Client: A tryptophan on a target helix, flanked by arginines and nonpolar residues, marks this site. The target is a DUF6894 domain-containing protein from Methylobacterium, paired with a 93-residue minibinder.

Target sequence: MPRFFFDIHDGQFLPDTDGTECADLDAARREAMISLPEIARWIIPRDGDNQAFTVLVRDEGGTVVYTATLTFAGLRLDGAAVAEPSPAG

Starting binder: SEVYRFENKNIELRGVRLGNFLLVGAELKDLSEERVKEIIEIILRKVKEWVKGDAKIELSVDGDVVVVNVFSSSGKIKFSKESFEELVKEILN

Co-folded model of the target and the binder:
Amino acid sequence: MPRFFFDIHDGQFLPDTDGTECADLDAARREAMISLPEIARWIIPRDGDNQAFTVLVRDEGGTVVYTATLTFAGLRLDGAAVAEPSPAG
Amino acid sequence: SEVYRFENKNIELRGVRLGNFLLVGAELKDLSEERVKEIIEIILRKVKEWVKGDAKIELSVDGDVVVVNVFSSSGKIKFSKESFEELVKEILN
Repeated sequence: MPRFFFDIHDGQFLPDTDGTECADLDAARREAMISLPEIARWIIPRDGDNQAFTVLVRDEGGTVVYTATLTFAGLRLDGAAVAEPSPAG
Repeated sequence: SEVYRFENKNIELRGVRLGNFLLVGAELKDLSEERVKEIIEIILRKVKEWVKGDAKIELSVDGDVVVVNVFSSSGKIKFSKESFEELVKEILN
């Protein structure tokens, strides 16, 4: 099976030196799609409102063949009153 | 896939590996402080066994939630379904 390398950017660059055997690029893409939300589930509550996680998927030749970024941007609002919806006509 | 999970009424546990990054997350409910401390110690010990070479290991505990994550810049992480299952077994003992 082909081998793909999952480099991560999250404020630091974390290169993948081992790689993972995947059936094809679609399988490697699915690994990123599954893993990023699972990581975010735990990290966003810990680290707060502004998180970005990027994965770069490289093939054996070193070429980046897929990228995905998951971002979370929260904003605390000052408690301004929410206007009541107008009656719909 | 490098995402593994275990769950019972007291414990939700996840292991996620992507590249040279590993995360073990636990949500612990209705357990004594002593039992929670024991579980944290087990997670840290197992994670340290899985990591070869230089790595940054971070522990966060907030209420019922424990997160241990590893950034390995130069080494390998020996994480698999089997190693996750061993972690679960140790926690449940």

Consultant: That tryptophan is W42. The binder lays its strands across it and a neighbouring hydrophobic patch formed by target F6, I8 and I39. All structures and binding effects here are computed, so they would need testing in the laboratory.

Client: The first step is S to T at position 1, where the binder's loop serine grazes target E31 and I34. Is it true that predicted binding changes very little?

Consultant: No, it deteriorates, so the starting design remains the current lead. The variant cannot be placed reliably on the target, which leaves the cause unclear.

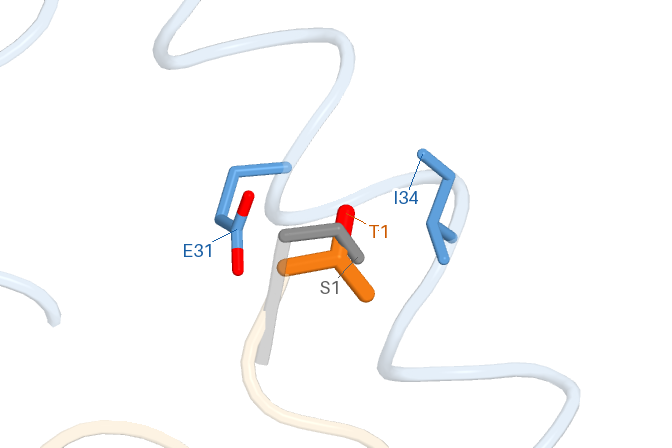
S to T at position 1 near target E31 and I34, with the old side chain gray, the new one orange and target residues blue. Here and below, any dashes link polar atoms that lie close in one sampled model; the description keeps to bonds found in a majority of the models.

Client: Binder N69, on strand 5, only brushes target R46. How does N to D at position 69 alter recognition?

Consultant: Predicted recognition improves greatly, and this becomes the current lead. D69 forms a salt bridge with target R46. Aspartate is about the size of asparagine, so the added charge probably accounts for the gain.

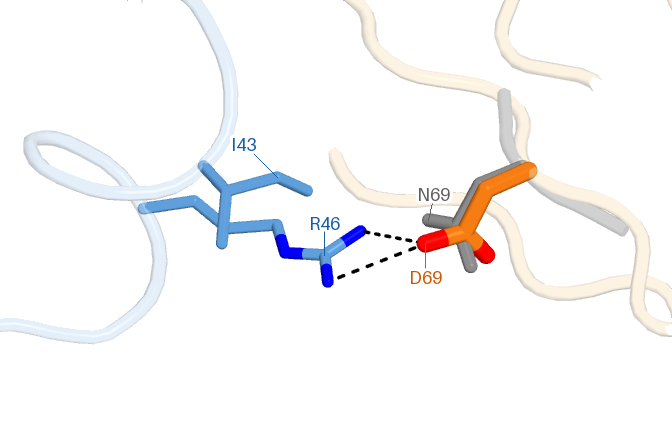
N to D at position 69, with target I43 and R46.

Client: Binder L23, on strand 3, rests against target W42 and I43. What would you anticipate from L to M at position 23?

Consultant: A predicted decline. Methionine keeps both partners and also reaches target I39, so the contacts alone don't explain it. Its more flexible chain may cost more to hold in place.

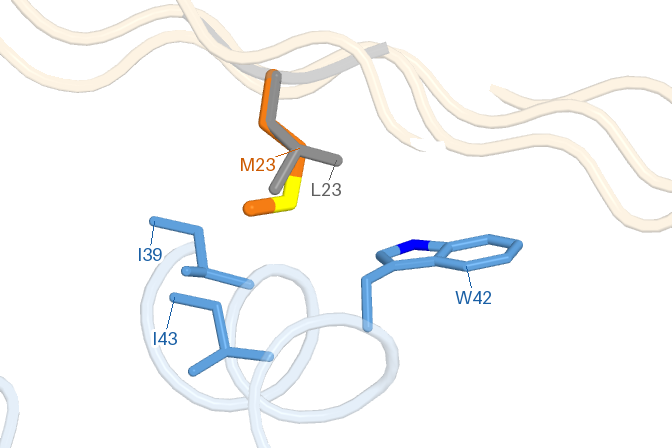
L to M at position 23, with target I39, W42 and I43.

Client: On strand 2, binder V16 lies against target S35, E38 and I39. Does V to Q at position 16 impair binding?

Consultant: Yes, predicted binding is severely impaired. Glutamine keeps target E38 and hydrogen bonds to the S35 backbone, but both it and binder L18 lose target I39. A polar contact seems a poor exchange for that nonpolar packing.

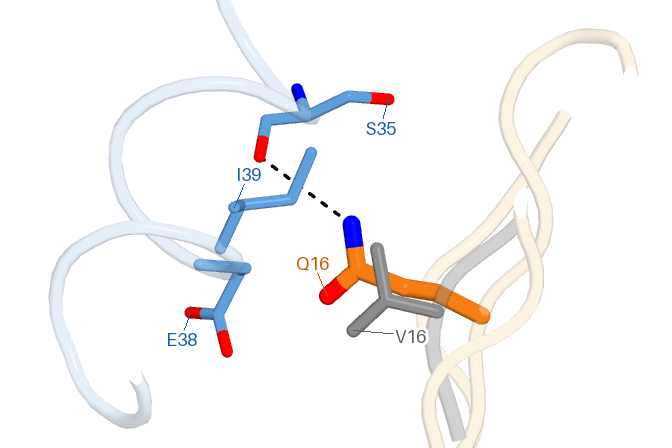
V to Q at position 16, with target S35, E38 and I39.

Client: Next come S to R at position 1, G to Q at position 25 and D to W at position 69. Binder S1 grazes target E31 and I34, G25 skims target W42, and D69 pairs with target R46. Does the combination raise, lower or preserve binding?

Consultant: It lowers predicted binding sharply, and no dependable bound arrangement emerges. Tryptophan cannot supply the salt bridge to target R46, though any of these mutations could contribute.

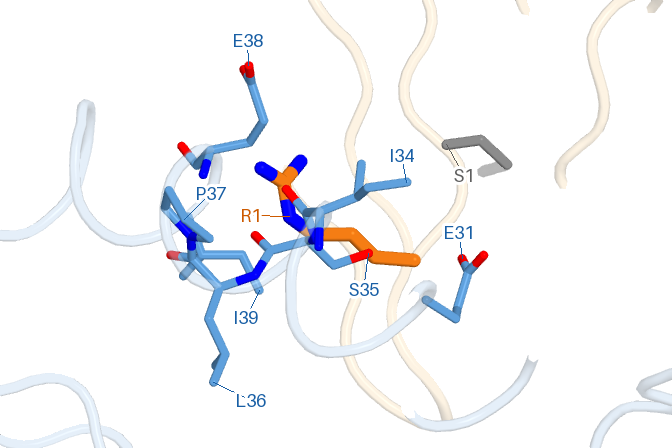
S to R at position 1, with the variant overlaid on the earlier design's pose near target E31, I34 and E38.

Client: Binder R5, on strand 1, forms a salt bridge with target E38. True or false: R to E at position 5 changes binding very little.

Consultant: True, as modelled, and the current lead keeps R5. Glutamate finds no lasting partner, while binder N20 gains a hydrogen bond to the target's T17 backbone. The lost bridge seems dispensable, perhaps because binder R14 also pairs with target E38.

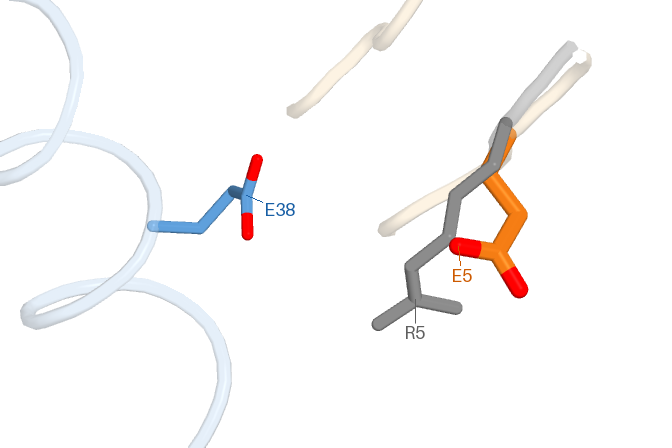
R to E at position 5, with target E38.

Client: Binder F21 contacts target I8 and I39, D69 pairs with target R46, and F71 leans on target L14. How do F to W at position 21, D to S at position 69 and F to Y at position 71 together alter recognition?

Consultant: Predicted recognition worsens greatly. Both new rings keep the old partners, and binder Y71 adds packing and a backbone hydrogen bond with target P15. However, binder S69 hardly reaches target R46, V16 loses target S35, and L18 loses target I39. The missing salt bridge is a plausible cause, but this step doesn't isolate it.

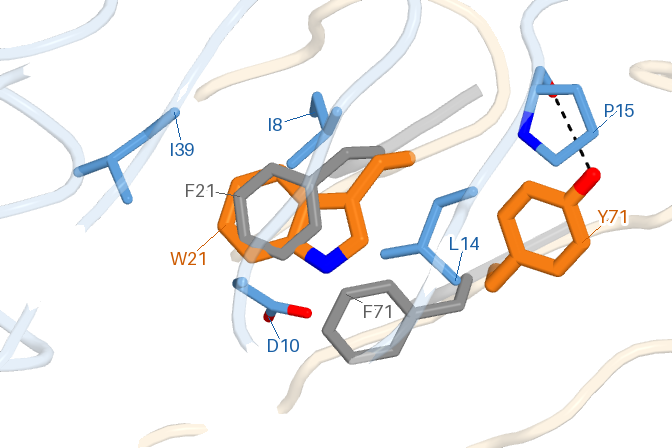
F to W at position 21 and F to Y at position 71, with target I8, L14, P15 and I39.

Client: Binder G25, on strand 3, makes only glancing contact with target W42. What would you expect from G to F at position 25?

Consultant: A steep decline in computed binding. There is no trustworthy complex to inspect, but a bulky ring may not fit where the tryptophan approaches the strand.

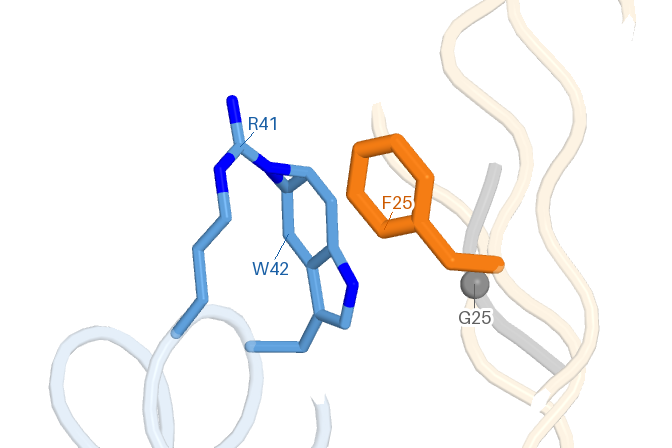
G to F at position 25, with target R41 and W42.

Client: Binder S73, on strand 5, scarcely meets target T17. Does S to V at position 73 impair binding?

Consultant: No, predicted binding is left intact, and the current lead stays as it is. Valine makes equally faint contact, suggesting that this position is peripheral.

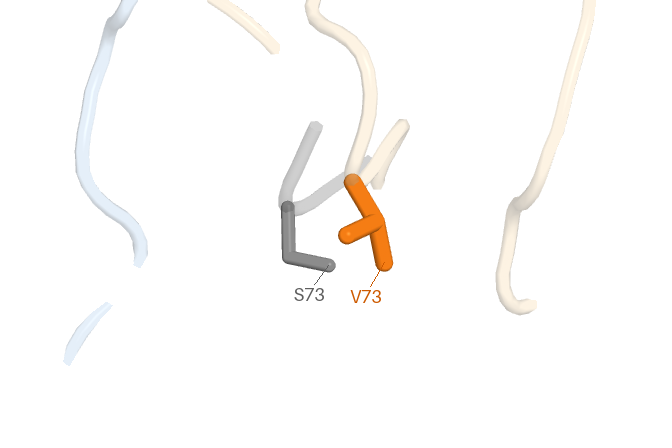
S to V at position 73, with no target residue near enough to draw.

Client: Binder E12 pairs with target R41, L18 nestles among target F6, I8, S35 and I39, and G19 brushes target F6 and D16. Do E to D at position 12, L to I at position 18 and G to I at position 19 together raise, lower or preserve binding?

Consultant: They lower predicted binding greatly and leave the binder's placement uncertain. A shorter acid, altered branching in the hydrophobic patch or the loss of a flexible loop glycine could each be responsible.

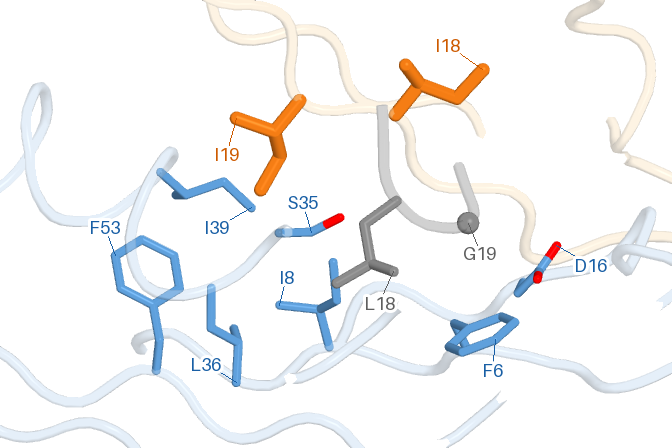
L to I at position 18 and G to I at position 19, overlaid on the earlier design's pose near target F6, I8, D16, S35 and I39.

Client: Binder L23 touches target W42 and I43, V65 also meets W42, and F71 meets target L14. Is it true that combining L to F at position 23, V to G at position 65 and F to N at position 71 changes little?

Consultant: No, modelled binding deteriorates badly. Binder F23 and N71 retain the old partners, but G65 loses target W42. Thinner packing there or a destabilised strand may matter, although the mutations' effects cannot be separated.

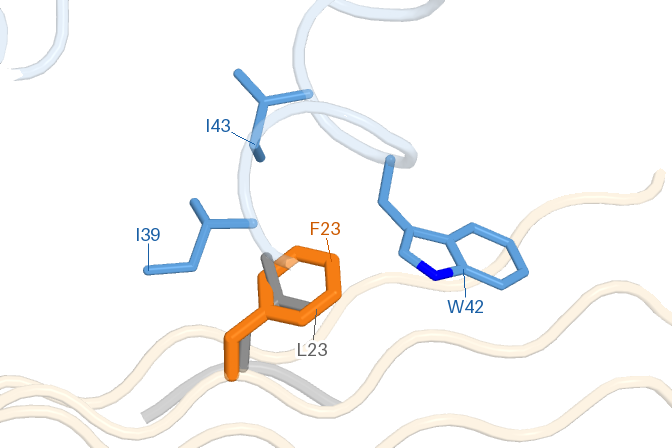
L to F at position 23, with target I39, W42 and I43.

Client: On strand 4, binder S60 sits against target R46. How does S to V at position 60 affect recognition?

Consultant: It is predicted to become much worse. Valine still touches target R46, so the contacts offer no explanation. Possibly a small polar group suits that charged neighbourhood better than a branched nonpolar one.

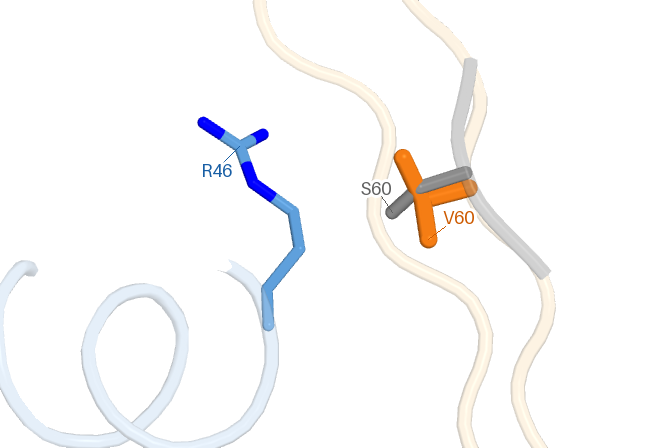
S to V at position 60, with target R46.

Client: What would you anticipate from G to E at position 25, replacing the binder glycine that skims target W42?

Consultant: A large predicted decline. Binder E25 forms a salt bridge with target R41, and binder E58 gains one with target R46, but the new acid sits near the target's negative E38. Meanwhile binder R14, V16 and F21 lose target W42, I39 and I8, respectively. Repulsion and disturbed packing probably outweigh the new bridges.

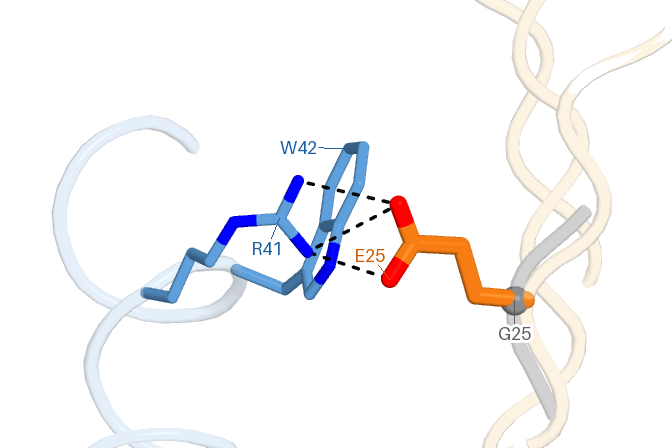
G to E at position 25 near target R41 and W42, with the old binder overlaid on the new pose.

Client: Binder L18 reaches from strand 2 to target F6, I8, S35 and I39. Does L to T at position 18 raise, lower or preserve binding?

Consultant: It lowers computed binding drastically. Threonine keeps only target I8, and binder V16 loses target S35 and E38. The side chain is probably too short and polar to fill this patch.

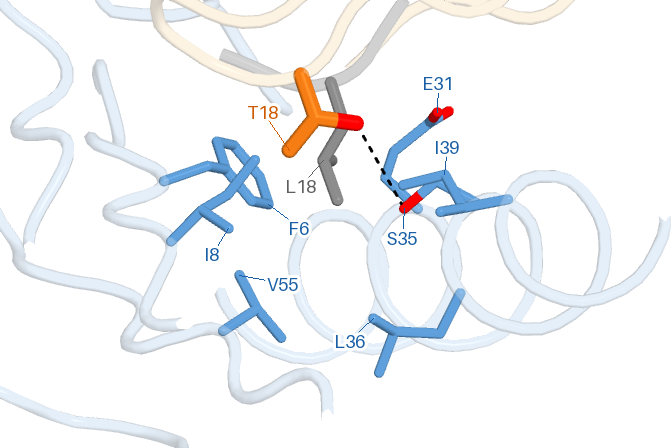
L to T at position 18, with target F6, I8, S35 and I39.

Client: True or false: G to V at position 25, where the binder only grazes target W42, changes binding very little.

Consultant: False; predicted binding falls steeply. Valine does press against target W42, and binder E58 pairs with target R46. Yet binder V3 loses target E38, L23 loses target I43, and E27 loses its bridge to target R41. The added bulk may wedge the surfaces apart.

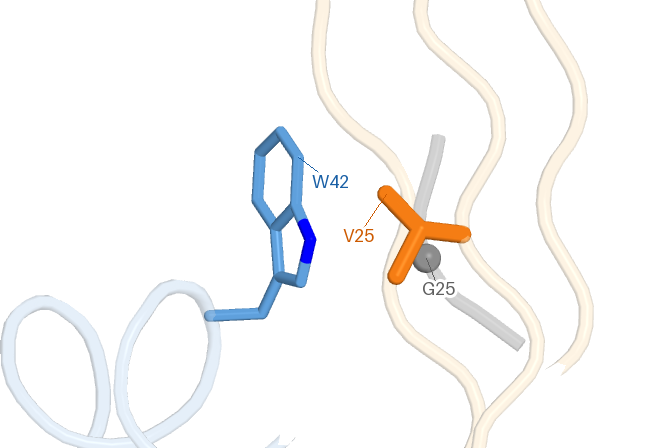
G to V at position 25, with target W42.

Client: Binder F71, on strand 5, leans on target L14. How does F to K at position 71 alter recognition?

Consultant: Predicted recognition improves, so K71 joins D69 in the current lead. Lysine keeps target L14 and adds a salt bridge with target D10. Binder N20 and F21 now touch target L14 too, and binder R14 settles against target E38. Lysine likely suits this target loop by offering both a nonpolar stem and a charged tip.

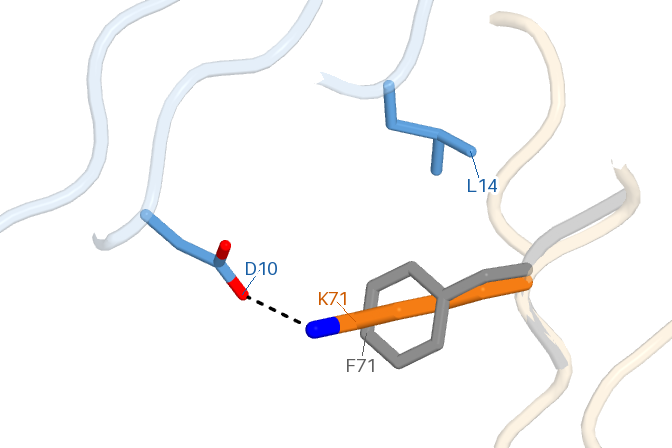
F to K at position 71, with target D10 and L14.

Client: Does G to P at position 25, at the binder's faint contact with target W42, impair binding?

Consultant: Yes, modelled binding is impaired. Proline rests on target W42 and binder L23 gains target I39, but binder V67 loses W42, and binder E12 and E27 lose their bridges to target R41. Crowding again seems likely, and proline may also distort the strand.

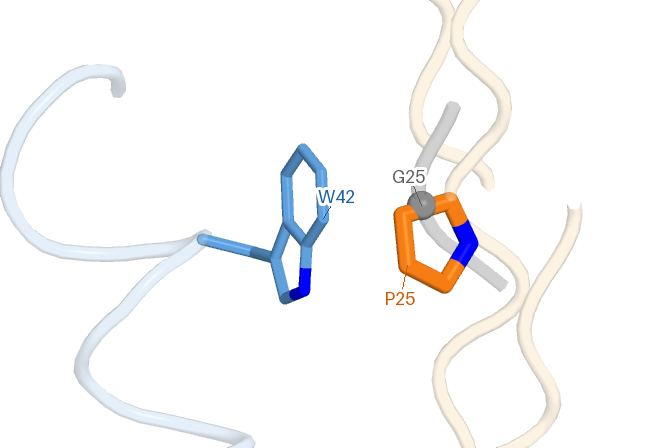
G to P at position 25, with target W42.

Client: Binder E2, in a loop, brushes target E31; F21, on strand 3, contacts target I8, L14 and I39; and S72, on strand 5, grazes target L14. Do E to N at position 2, F to Y at position 21 and S to L at position 72 together raise, lower or preserve binding?

Consultant: They raise predicted binding, and all enter the current lead. Binder N2 makes a backbone hydrogen bond to target E31, Y21 keeps the old ring's partners, and L72 still hardly reaches target L14. Removing a negative charge near target E31 may help, but no single mutation can be credited.

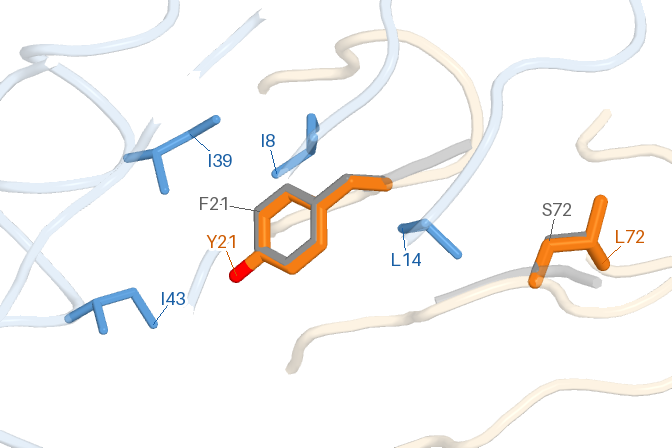
F to Y at position 21 and S to L at position 72, with target I8, L14, I39 and I43.

Client: Which design ranks best overall?

Consultant: That one, carrying N2, Y21, D69, K71 and L72. It is predicted to bind far better than the starting design, with a confidently modelled interface.

Final binder: SNVYRFENKNIELRGVRLGNYLLVGAELKDLSEERVKEIIEIILRKVKEWVKGDAKIELSVDGDVVVVDVKLSSGKIKFSKESFEELVKEILN

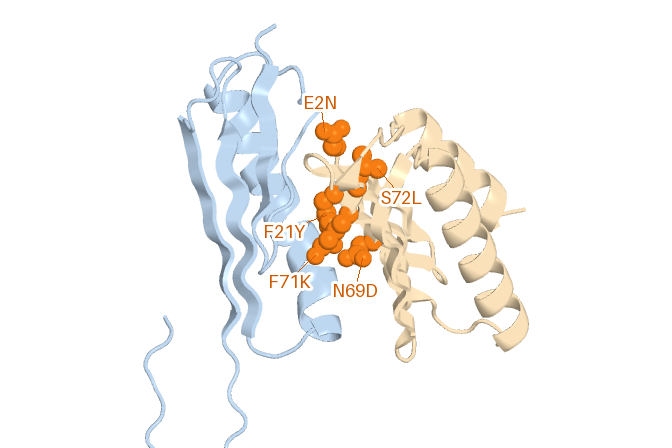
The whole final complex, with the target pale blue, the binder pale orange and side chains that differ from the start as orange spheres.

Client: So what does this target want from a binder?

Consultant: The predictions favor a nonpolar centre bordered by matching charges. Binder V16 and L18 cover the region around target I39, alongside an aromatic ring at position 21. Binder L23, V65 and V67 surround target W42, with G25 apparently leaving it room.

At the border, the clearest gains come from an acid at position 69 facing target R46 and a lysine at position 71 facing target D10. Binder E12 and E27 also pair with target R41, R14 with target E38, and K76 with target D18, though no step tests those residues alone. Positions 5 and 73 tolerate the mutations tried.

The predictions argue against polar replacements at positions 16 and 18, replacing the glycine at 25, and even modest swaps such as threonine at 1, methionine at 23 or valine at 60. They favor adding contacts where the existing nonpolar packing stays intact.